Q: What surface does this nanobody cover on the putative methylated DNA-protein cysteine methyltransferase from Moritella?

Target: MNNFDLQVFALVYQVPEGKVATYGDIAKLAGMPSHARQVGKVLSRLPADSKLPWYRIVNSQGKISLQGSRGDYQRQQLAAEGIPLSVHCTISLKTYRM

Starting nanobody: EVQLVESGGGLVQAGGSLRLFCAASGFTTSGSLTAWLRQAPGKRREWVAYIIPDDITEYADSVRDRFTISRDNAKNTVSLQMNSLKPEDTAIYFCAAVIVYRNPRTGKITKDVHWGQGTQVTVSS

The predicted pose of the binder on its target:
Amino acid sequence: MNNFDLQVFALVYQVPEGKVATYGDIAKLAGMPSHARQVGKVLSRLPADSKLPWYRIVNSQGKISLQGSRGDYQRQQLAAEGIPLSVHCTISLKTYRM
Amino acid sequence: EVQLVESGGGLVQAGGSLRLFCAASGFTTSGSLTAWLRQAPGKRREWVAYIIPDDITEYADSVRDRFTISRDNAKNTVSLQMNSLKPEDTAIYFCAAVIVYRNPRTGKITKDVHWGQGTQVTVSS
């Protein structure tokens, strides 16, 4: 709700279409490398229809950890950007990490 | 030198409207995140609205549908139109910017956060 939140938003905006970042990547760029979980909490408070590309943020294993409709939306948006999920529901960070 | 200067604060009756302005210099608001935040007496500072490139905007739930953030690129100014004001909107309102830099040789990303001095908004019942 403060300086960290705004930095998370600004940094997430910088993740290009067709690429992803991890929660840890964003936390590190925001100057708080141990706060990956807090990045997730900040982004979870965005509206579902937010135009901020929160869906380009995945966990350190390249997985979508969100459950329910929000996780479904994330998978749909990444697929629309040409980012495939493997049969194990993982994204190649080697290929798609910014 | 990056500077943010707020204006437009004042005293207004509940139900009234007020427009705040944030004049920016030393950077271009169209390329960065600019936000309005507020700090009510005895409370932590909280973001109210932000605008990022491509005029993407977000609002805190408490002000959604009453407040509108907008950008005037010709004047390098971000404004906050506040309608249907309530006594609980009483606060010091701050303009802030997050400027993200990318080193063209290395691709390294860094950021800076800048604040204005604030402008008082008081909503009487």

A: It covers the target's first helix, around Leu6, Phe9, Ala10 and Tyr13, and reaches Leu29, Ala30 and the loop around Ser50. Numbering is sequential along each chain, not by an antibody scheme. All structures and outcomes here are computed, with no measurement behind them.

Q: What do the binder replacements Ile52→Pro, Glu58→Arg and Val100→Ile do?

A: Ile52 touches target Tyr13, Glu58 hydrogen-bonds to target Ser50, and Val100 meets target Ala10, Leu11 and Gln14. The mutant scores far below the start. It has no reliable pose, so contacts cannot explain why.

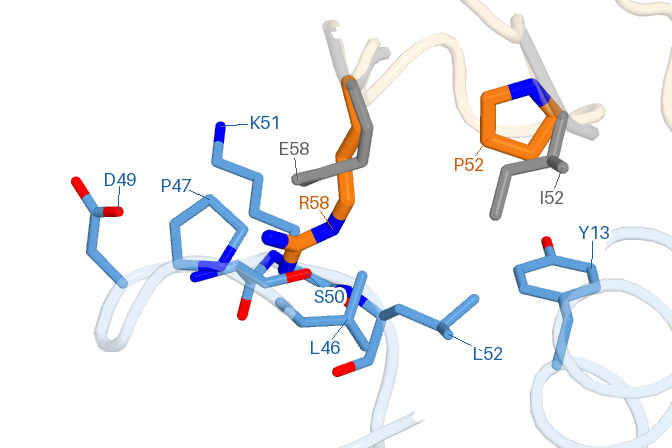
Binder Glu58→Arg and Ile52→Pro, overlaid on the earlier pose near target Tyr13 and Ser50, with old side chains gray, new ones orange and target residues blue. Only one of the repeated predictions is pictured each time, with dashes for its possible hydrogen bonds; the description keeps to bonds found in a majority of the models.

Q: And Thr29→Val with Asp54→Pro?

A: Thr29 has no lasting contact, while Asp54 hydrogen-bonds to target Tyr13. Predicted affinity is lower. Proline cannot make that bond, which may matter, although the binder's Pro53 backbone picks one up.

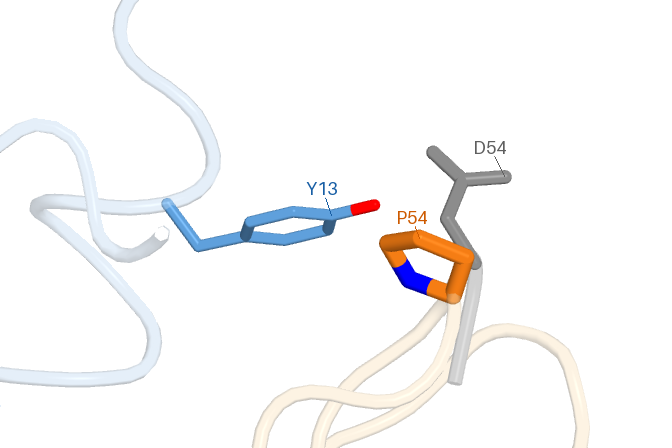
Binder Asp54→Pro beside target Tyr13.

Q: What about Glu58→Ile and Val100→Leu?

A: Glu58 lies against target Pro47 and Ser50, and Val100 against the helix. The modelled interaction gets much weaker. Leu100 keeps the same partners, but Ile58 turns to target Phe9 and Leu46. Losing the Ser50 bond and binder Trp47's helix contacts may be responsible.

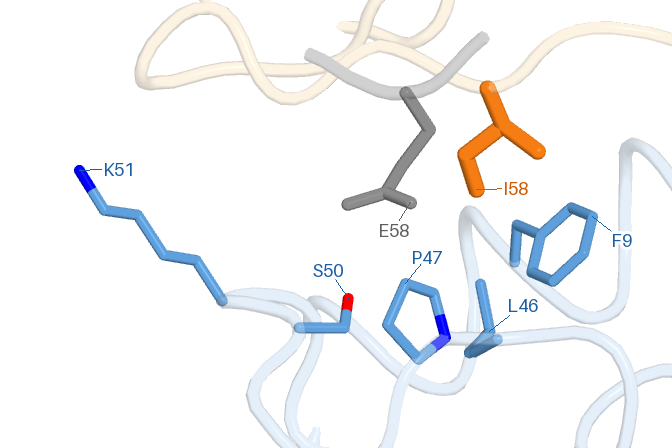
Binder Glu58→Ile near target Phe9, Leu46 and Ser50.

Q: Leu33→Tyr with Ile56→Trp?

A: In CDR1, Leu33 covers target Leu6, Phe9 and Ala10; in CDR2, Ile56 touches target Lys51. This is a far poorer predicted binder. Trp56 retains Lys51, but Tyr33 keeps only Ala10, and the binder's Leu37 and Trp47 leave Leu6, suggesting disrupted hydrophobic packing.

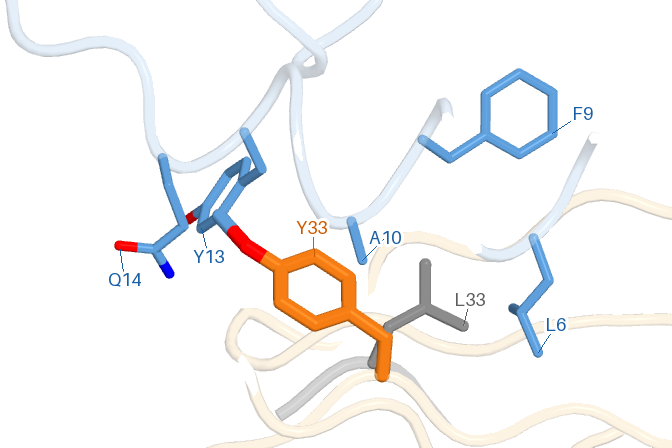
Binder Leu33→Tyr near target Leu6, Phe9 and Ala10.

Q: How do Ile52→Trp, Pro53→Tyr and Glu58→Asn fare?

A: Ile52 and Pro53 rest on target Tyr13, and Glu58 bonds to target Ser50. Predicted affinity is much lower. No dependable pose emerges, leaving the cause open.

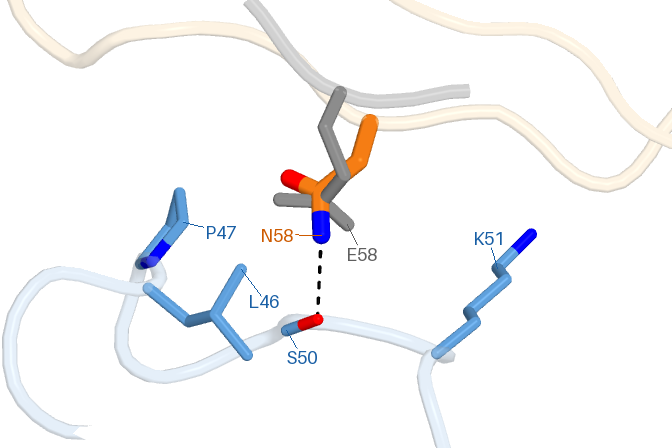
Binder Glu58→Asn near target Pro47 and Ser50.

Q: And Val98→Ile with Val113→Thr, in CDR3?

A: Val98 contacts target Leu6, Gln7 and Ala10, and Val113 target Asn3 and Gln7. The mutant scores below the start. Ile98 keeps its partners and Thr113 bonds to Gln7, but CDR2 loses its bonds to target Tyr13 and Ser50, perhaps because the binder shifts.

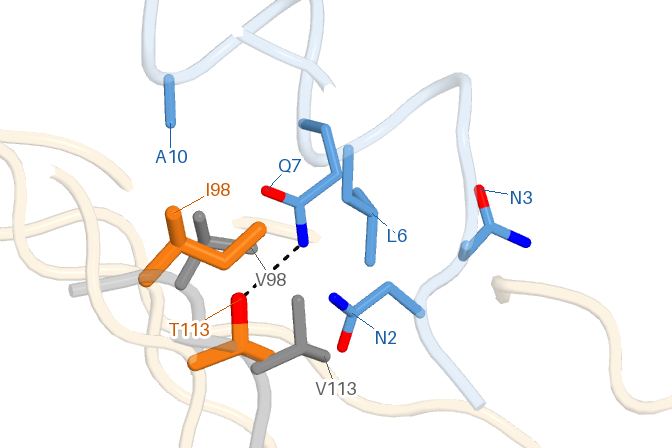
Binder Val98→Ile and Val113→Thr near target Asn3, Leu6 and Gln7.

Q: What about Ile56→Val, Lys111→His and Val113→Tyr?

A: Ile56 touches target Lys51, Lys111 bonds to target Gln7, and Val113 meets target Asn3 and Gln7. Predicted affinity is higher, making this the running best. Val56 keeps Lys51, His111 adds a bond to the target's Leu29 backbone, and Tyr113 reaches target Asn2 and Leu6 while bonding to the Asn3 backbone. These bonds plausibly help, though no replacement is tested alone.

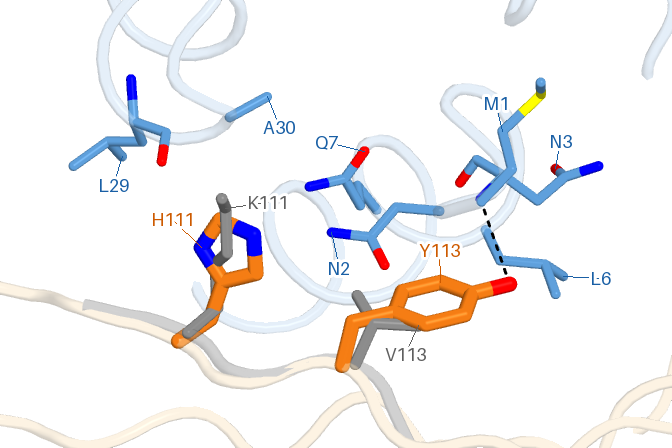
Binder Lys111→His and Val113→Tyr near target Asn3, Gln7 and Leu29.

Q: From there, Leu33→Asn and Val56→Phe?

A: Leu33 spans target Leu6, Phe9 and Ala10, and Val56 meets target Lys51. The modelled interaction weakens. Phe56 keeps Lys51, but Asn33 holds only Ala10; a short polar side chain probably suits this greasy patch poorly.

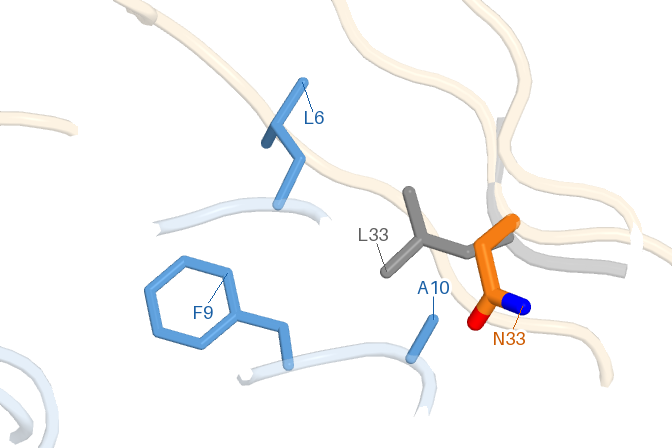
Binder Leu33→Asn beside target Leu6, Phe9 and Ala10.

Q: Pro53→Thr with Glu58→Asp?

A: Pro53 touches target Tyr13 and bonds to it through the backbone; Glu58 now rests on target Leu46 and Pro47. This is a better predicted binder, and both replacements carry forward. Thr53 stays against Tyr13, Asp58 only grazes Leu46, and binder Val56 gains target Leu52. With bonds to Tyr13 lost, the contacts do not readily explain the gain.

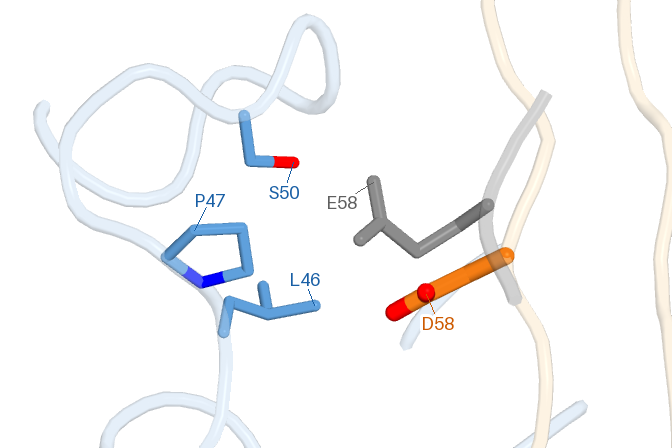
Binder Glu58→Asp near target Leu46, Pro47 and Ser50.

Q: What do Leu33→Phe and Val100→Phe do?

A: Leu33 sits on target Leu6, Phe9 and Ala10, and Val100 on target Ala10 and Gln14. The mutant scores far below the running best. Both rings keep those partners, but the binder's Leu37 and Trp47 lose Leu6, as though added bulk props the framework away.

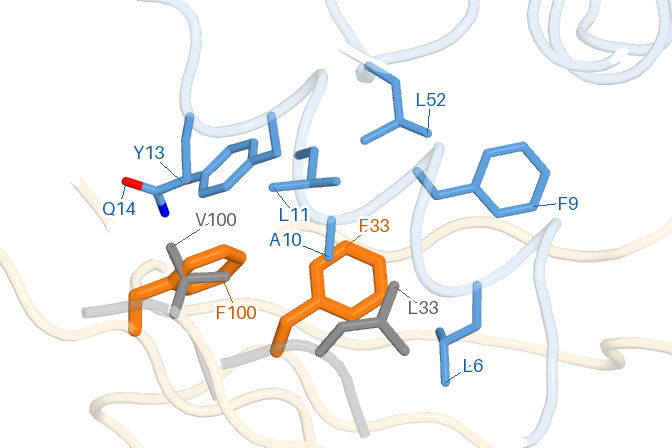
Binder Leu33→Phe and Val100→Phe near target Leu6, Ala10 and Gln14.

Q: And Asp55→Arg with Lys108→Glu?

A: Asp55 just brushes target Lys51, and Lys108 has no steady partner. The modelled interaction gets stronger, so both are kept. Neither new residue makes more contact, but binder Asp58 now meets target Leu46 and bonds to Ser50. Any benefit looks indirect.

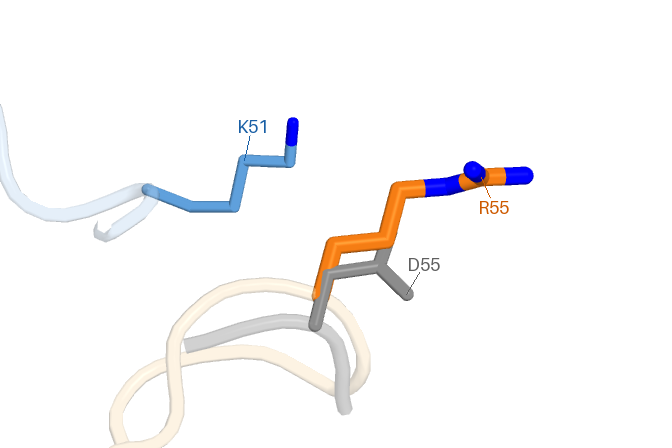
Binder Asp55→Arg beside target Lys51.

Q: How about Ile52→Trp, Arg55→Gln and Tyr113→Gln?

A: Ile52 touches target Tyr13, Arg55 skims target Lys51, and Tyr113 covers target Asn2, Asn3 and Gln7. Predicted affinity drops. Trp52 adds target Ala10 and Gln55 changes little, while Gln113 keeps the Asn3 backbone bond but loses Gln7. The binder's Leu33 and Trp47 also leave target Leu6, a likely cost.

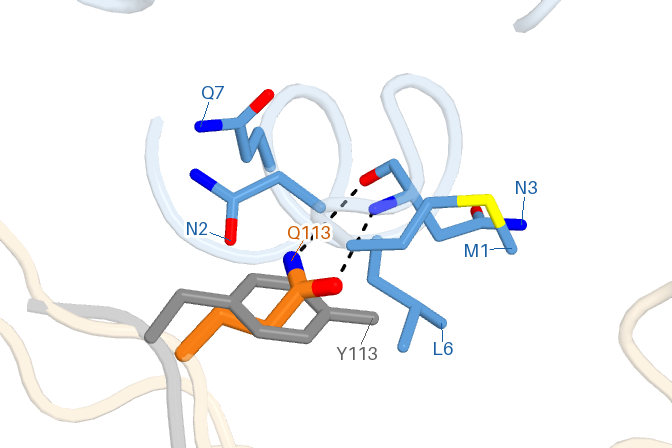
Binder Tyr113→Gln near target Asn2, Asn3 and Gln7.

Q: Tyr50→Asp with Tyr113→Thr?

A: Tyr50 lies on target Leu6 and Phe9, and Tyr113 bonds to the target's Asn3 backbone. The result is a much poorer predicted binder. Thr113 bonds to target Gln7 instead, and Asp50 scarcely reaches Phe9. Trading a ring for a charge beside hydrophobic residues probably hurts.

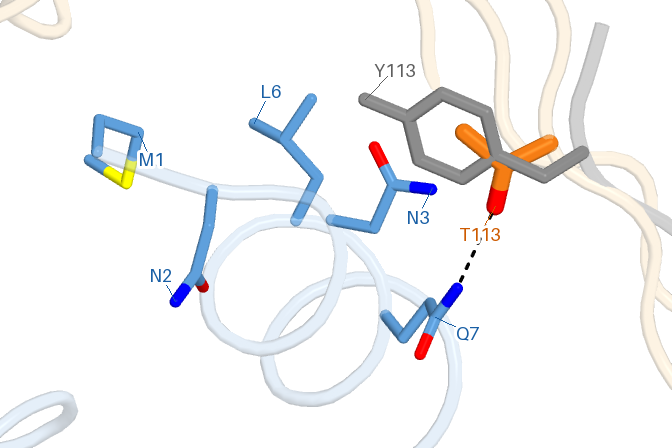
Binder Tyr113→Thr near target Asn3 and Gln7.

Q: What about Tyr50→Phe and Val100→Ser?

A: Tyr50 contacts target Leu6 and Phe9, and Val100 target Ala10 and Gln14. Predicted affinity is far lower. Phe50 exchanges Leu6 for target Leu52, Ser100 hardly reaches its partners, and binder His111 loses target Gln7 and Ala30. Thinner packing along the helix may explain it.

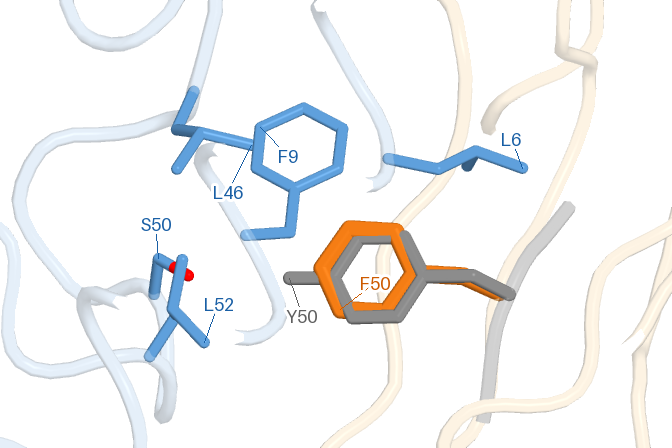
Binder Tyr50→Phe near target Leu6, Phe9 and Leu52.

Q: And Asp58→Pro, Val98→Trp and Arg102→Ser?

A: Asp58 bonds to target Ser50, Val98 sits against target Leu6 and Ala10, and Arg102 grazes target Gln14. This mutant scores far below the running best. Tryptophan might crowd the helix, but without a trustworthy pose that is conjecture.

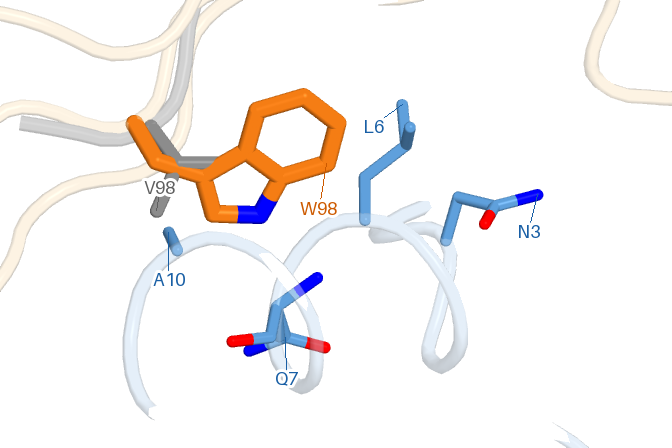
Binder Val98→Trp, overlaid on the earlier pose near target Leu6 and Ala10.

Q: How do Thr53→Asp and Val56→Ser fare?

A: Thr53 now only brushes target Tyr13, whereas Val56 contacts target Tyr13, Lys51 and Leu52. The modelled interaction gets weaker. Asp53 bonds to Tyr13, but Ser56 makes little contact and binder Asp58 loses the target loop. Those losses probably outweigh the new bond.

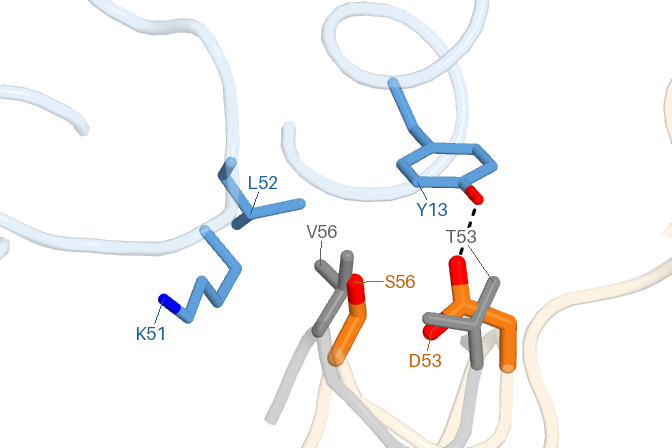
Binder Val56→Ser and Thr53→Asp near target Tyr13, Lys51 and Leu52.

Q: Val56→Met with His111→Glu?

A: Val56 bridges target Tyr13 and the loop; His111 bonds to target Gln7 and touches Ala30. Predicted affinity falls sharply. Met56 keeps its partners, and Glu111 keeps the bond but trades Ala30 for target Leu11. Binder Asp58 again loses the loop, which may contribute, though the size of the fall is unexplained.

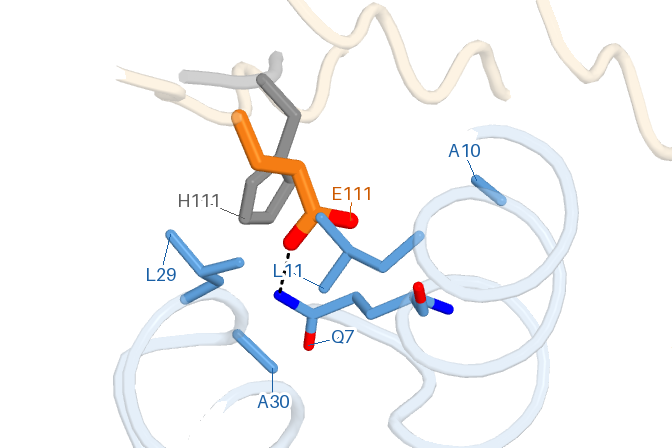
Binder His111→Glu near target Gln7, Leu11 and Ala30.

Q: What about Thr53→Met and Val100→Ser?

A: Thr53 skims target Tyr13, and Val100 rests on target Ala10 and Gln14. This is a poorer predicted binder. Met53 settles against Tyr13, but Ser100 loses Ala10, and the binder's His111 and Tyr113 lose hydrogen bonds. As before, serine may be too small to seat CDR3.

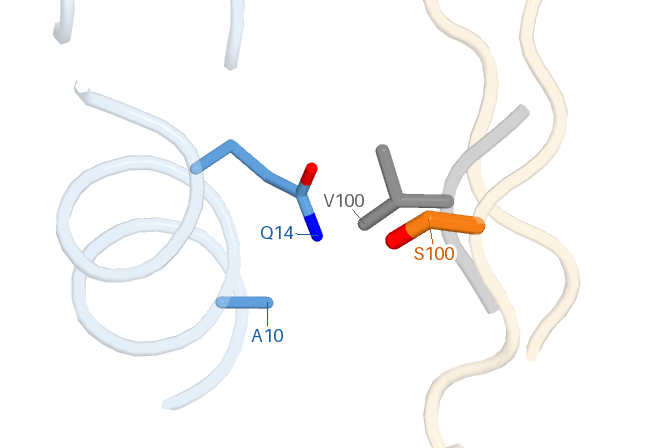
Binder Val100→Ser beside target Ala10 and Gln14.

Q: Which design is best overall?

A: The one carrying Pro53→Thr, Asp55→Arg, Ile56→Val, Glu58→Asp, Lys108→Glu, Lys111→His and Val113→Tyr. It is a far better predicted binder than the start, with a confidently modelled interface.

Its sequence: EVQLVESGGGLVQAGGSLRLFCAASGFTTSGSLTAWLRQAPGKRREWVAYIITDRVTDYADSVRDRFTISRDNAKNTVSLQMNSLKPEDTAIYFCAAVIVYRNPRTGEITHDYHWGQGTQVTVSS

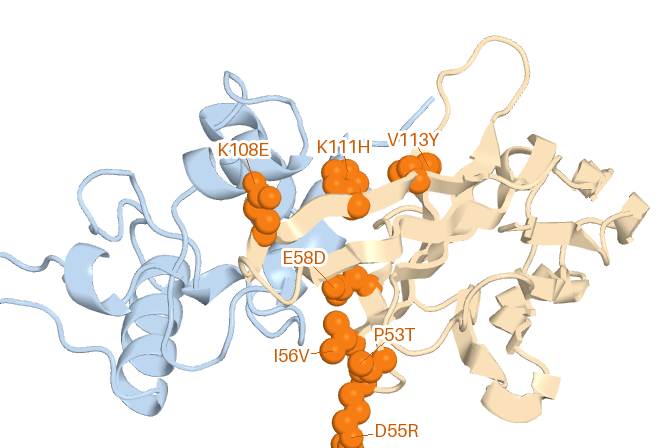
The final complex, with the target pale blue, the binder pale orange and side chains differing from the start as orange spheres.

Q: So what does this target want from a binder?

A: The predictions favor a close hydrophobic fit over target Leu6, Phe9 and Ala10, supplied by the binder's aliphatic Leu33, Leu37, Val98 and Val100 and aromatic Trp47 and Tyr50. Binder Ile52 and Val56 extend that cover to target Tyr13. At the edges they favor hydrogen-bonding side chains: Asp58 for target Ser50, His111 for target Gln7, and Tyr113 for the target's Asn3 backbone.

Because replacements always come in groups, the cautions are inferences. On the binder, the predictions disfavor rings or polar residues at 33, enlarging 98, resizing 100, serine at 56 and replacing either tyrosine at 50 or 113. Above all, they favor keeping the framework seated on target Leu6.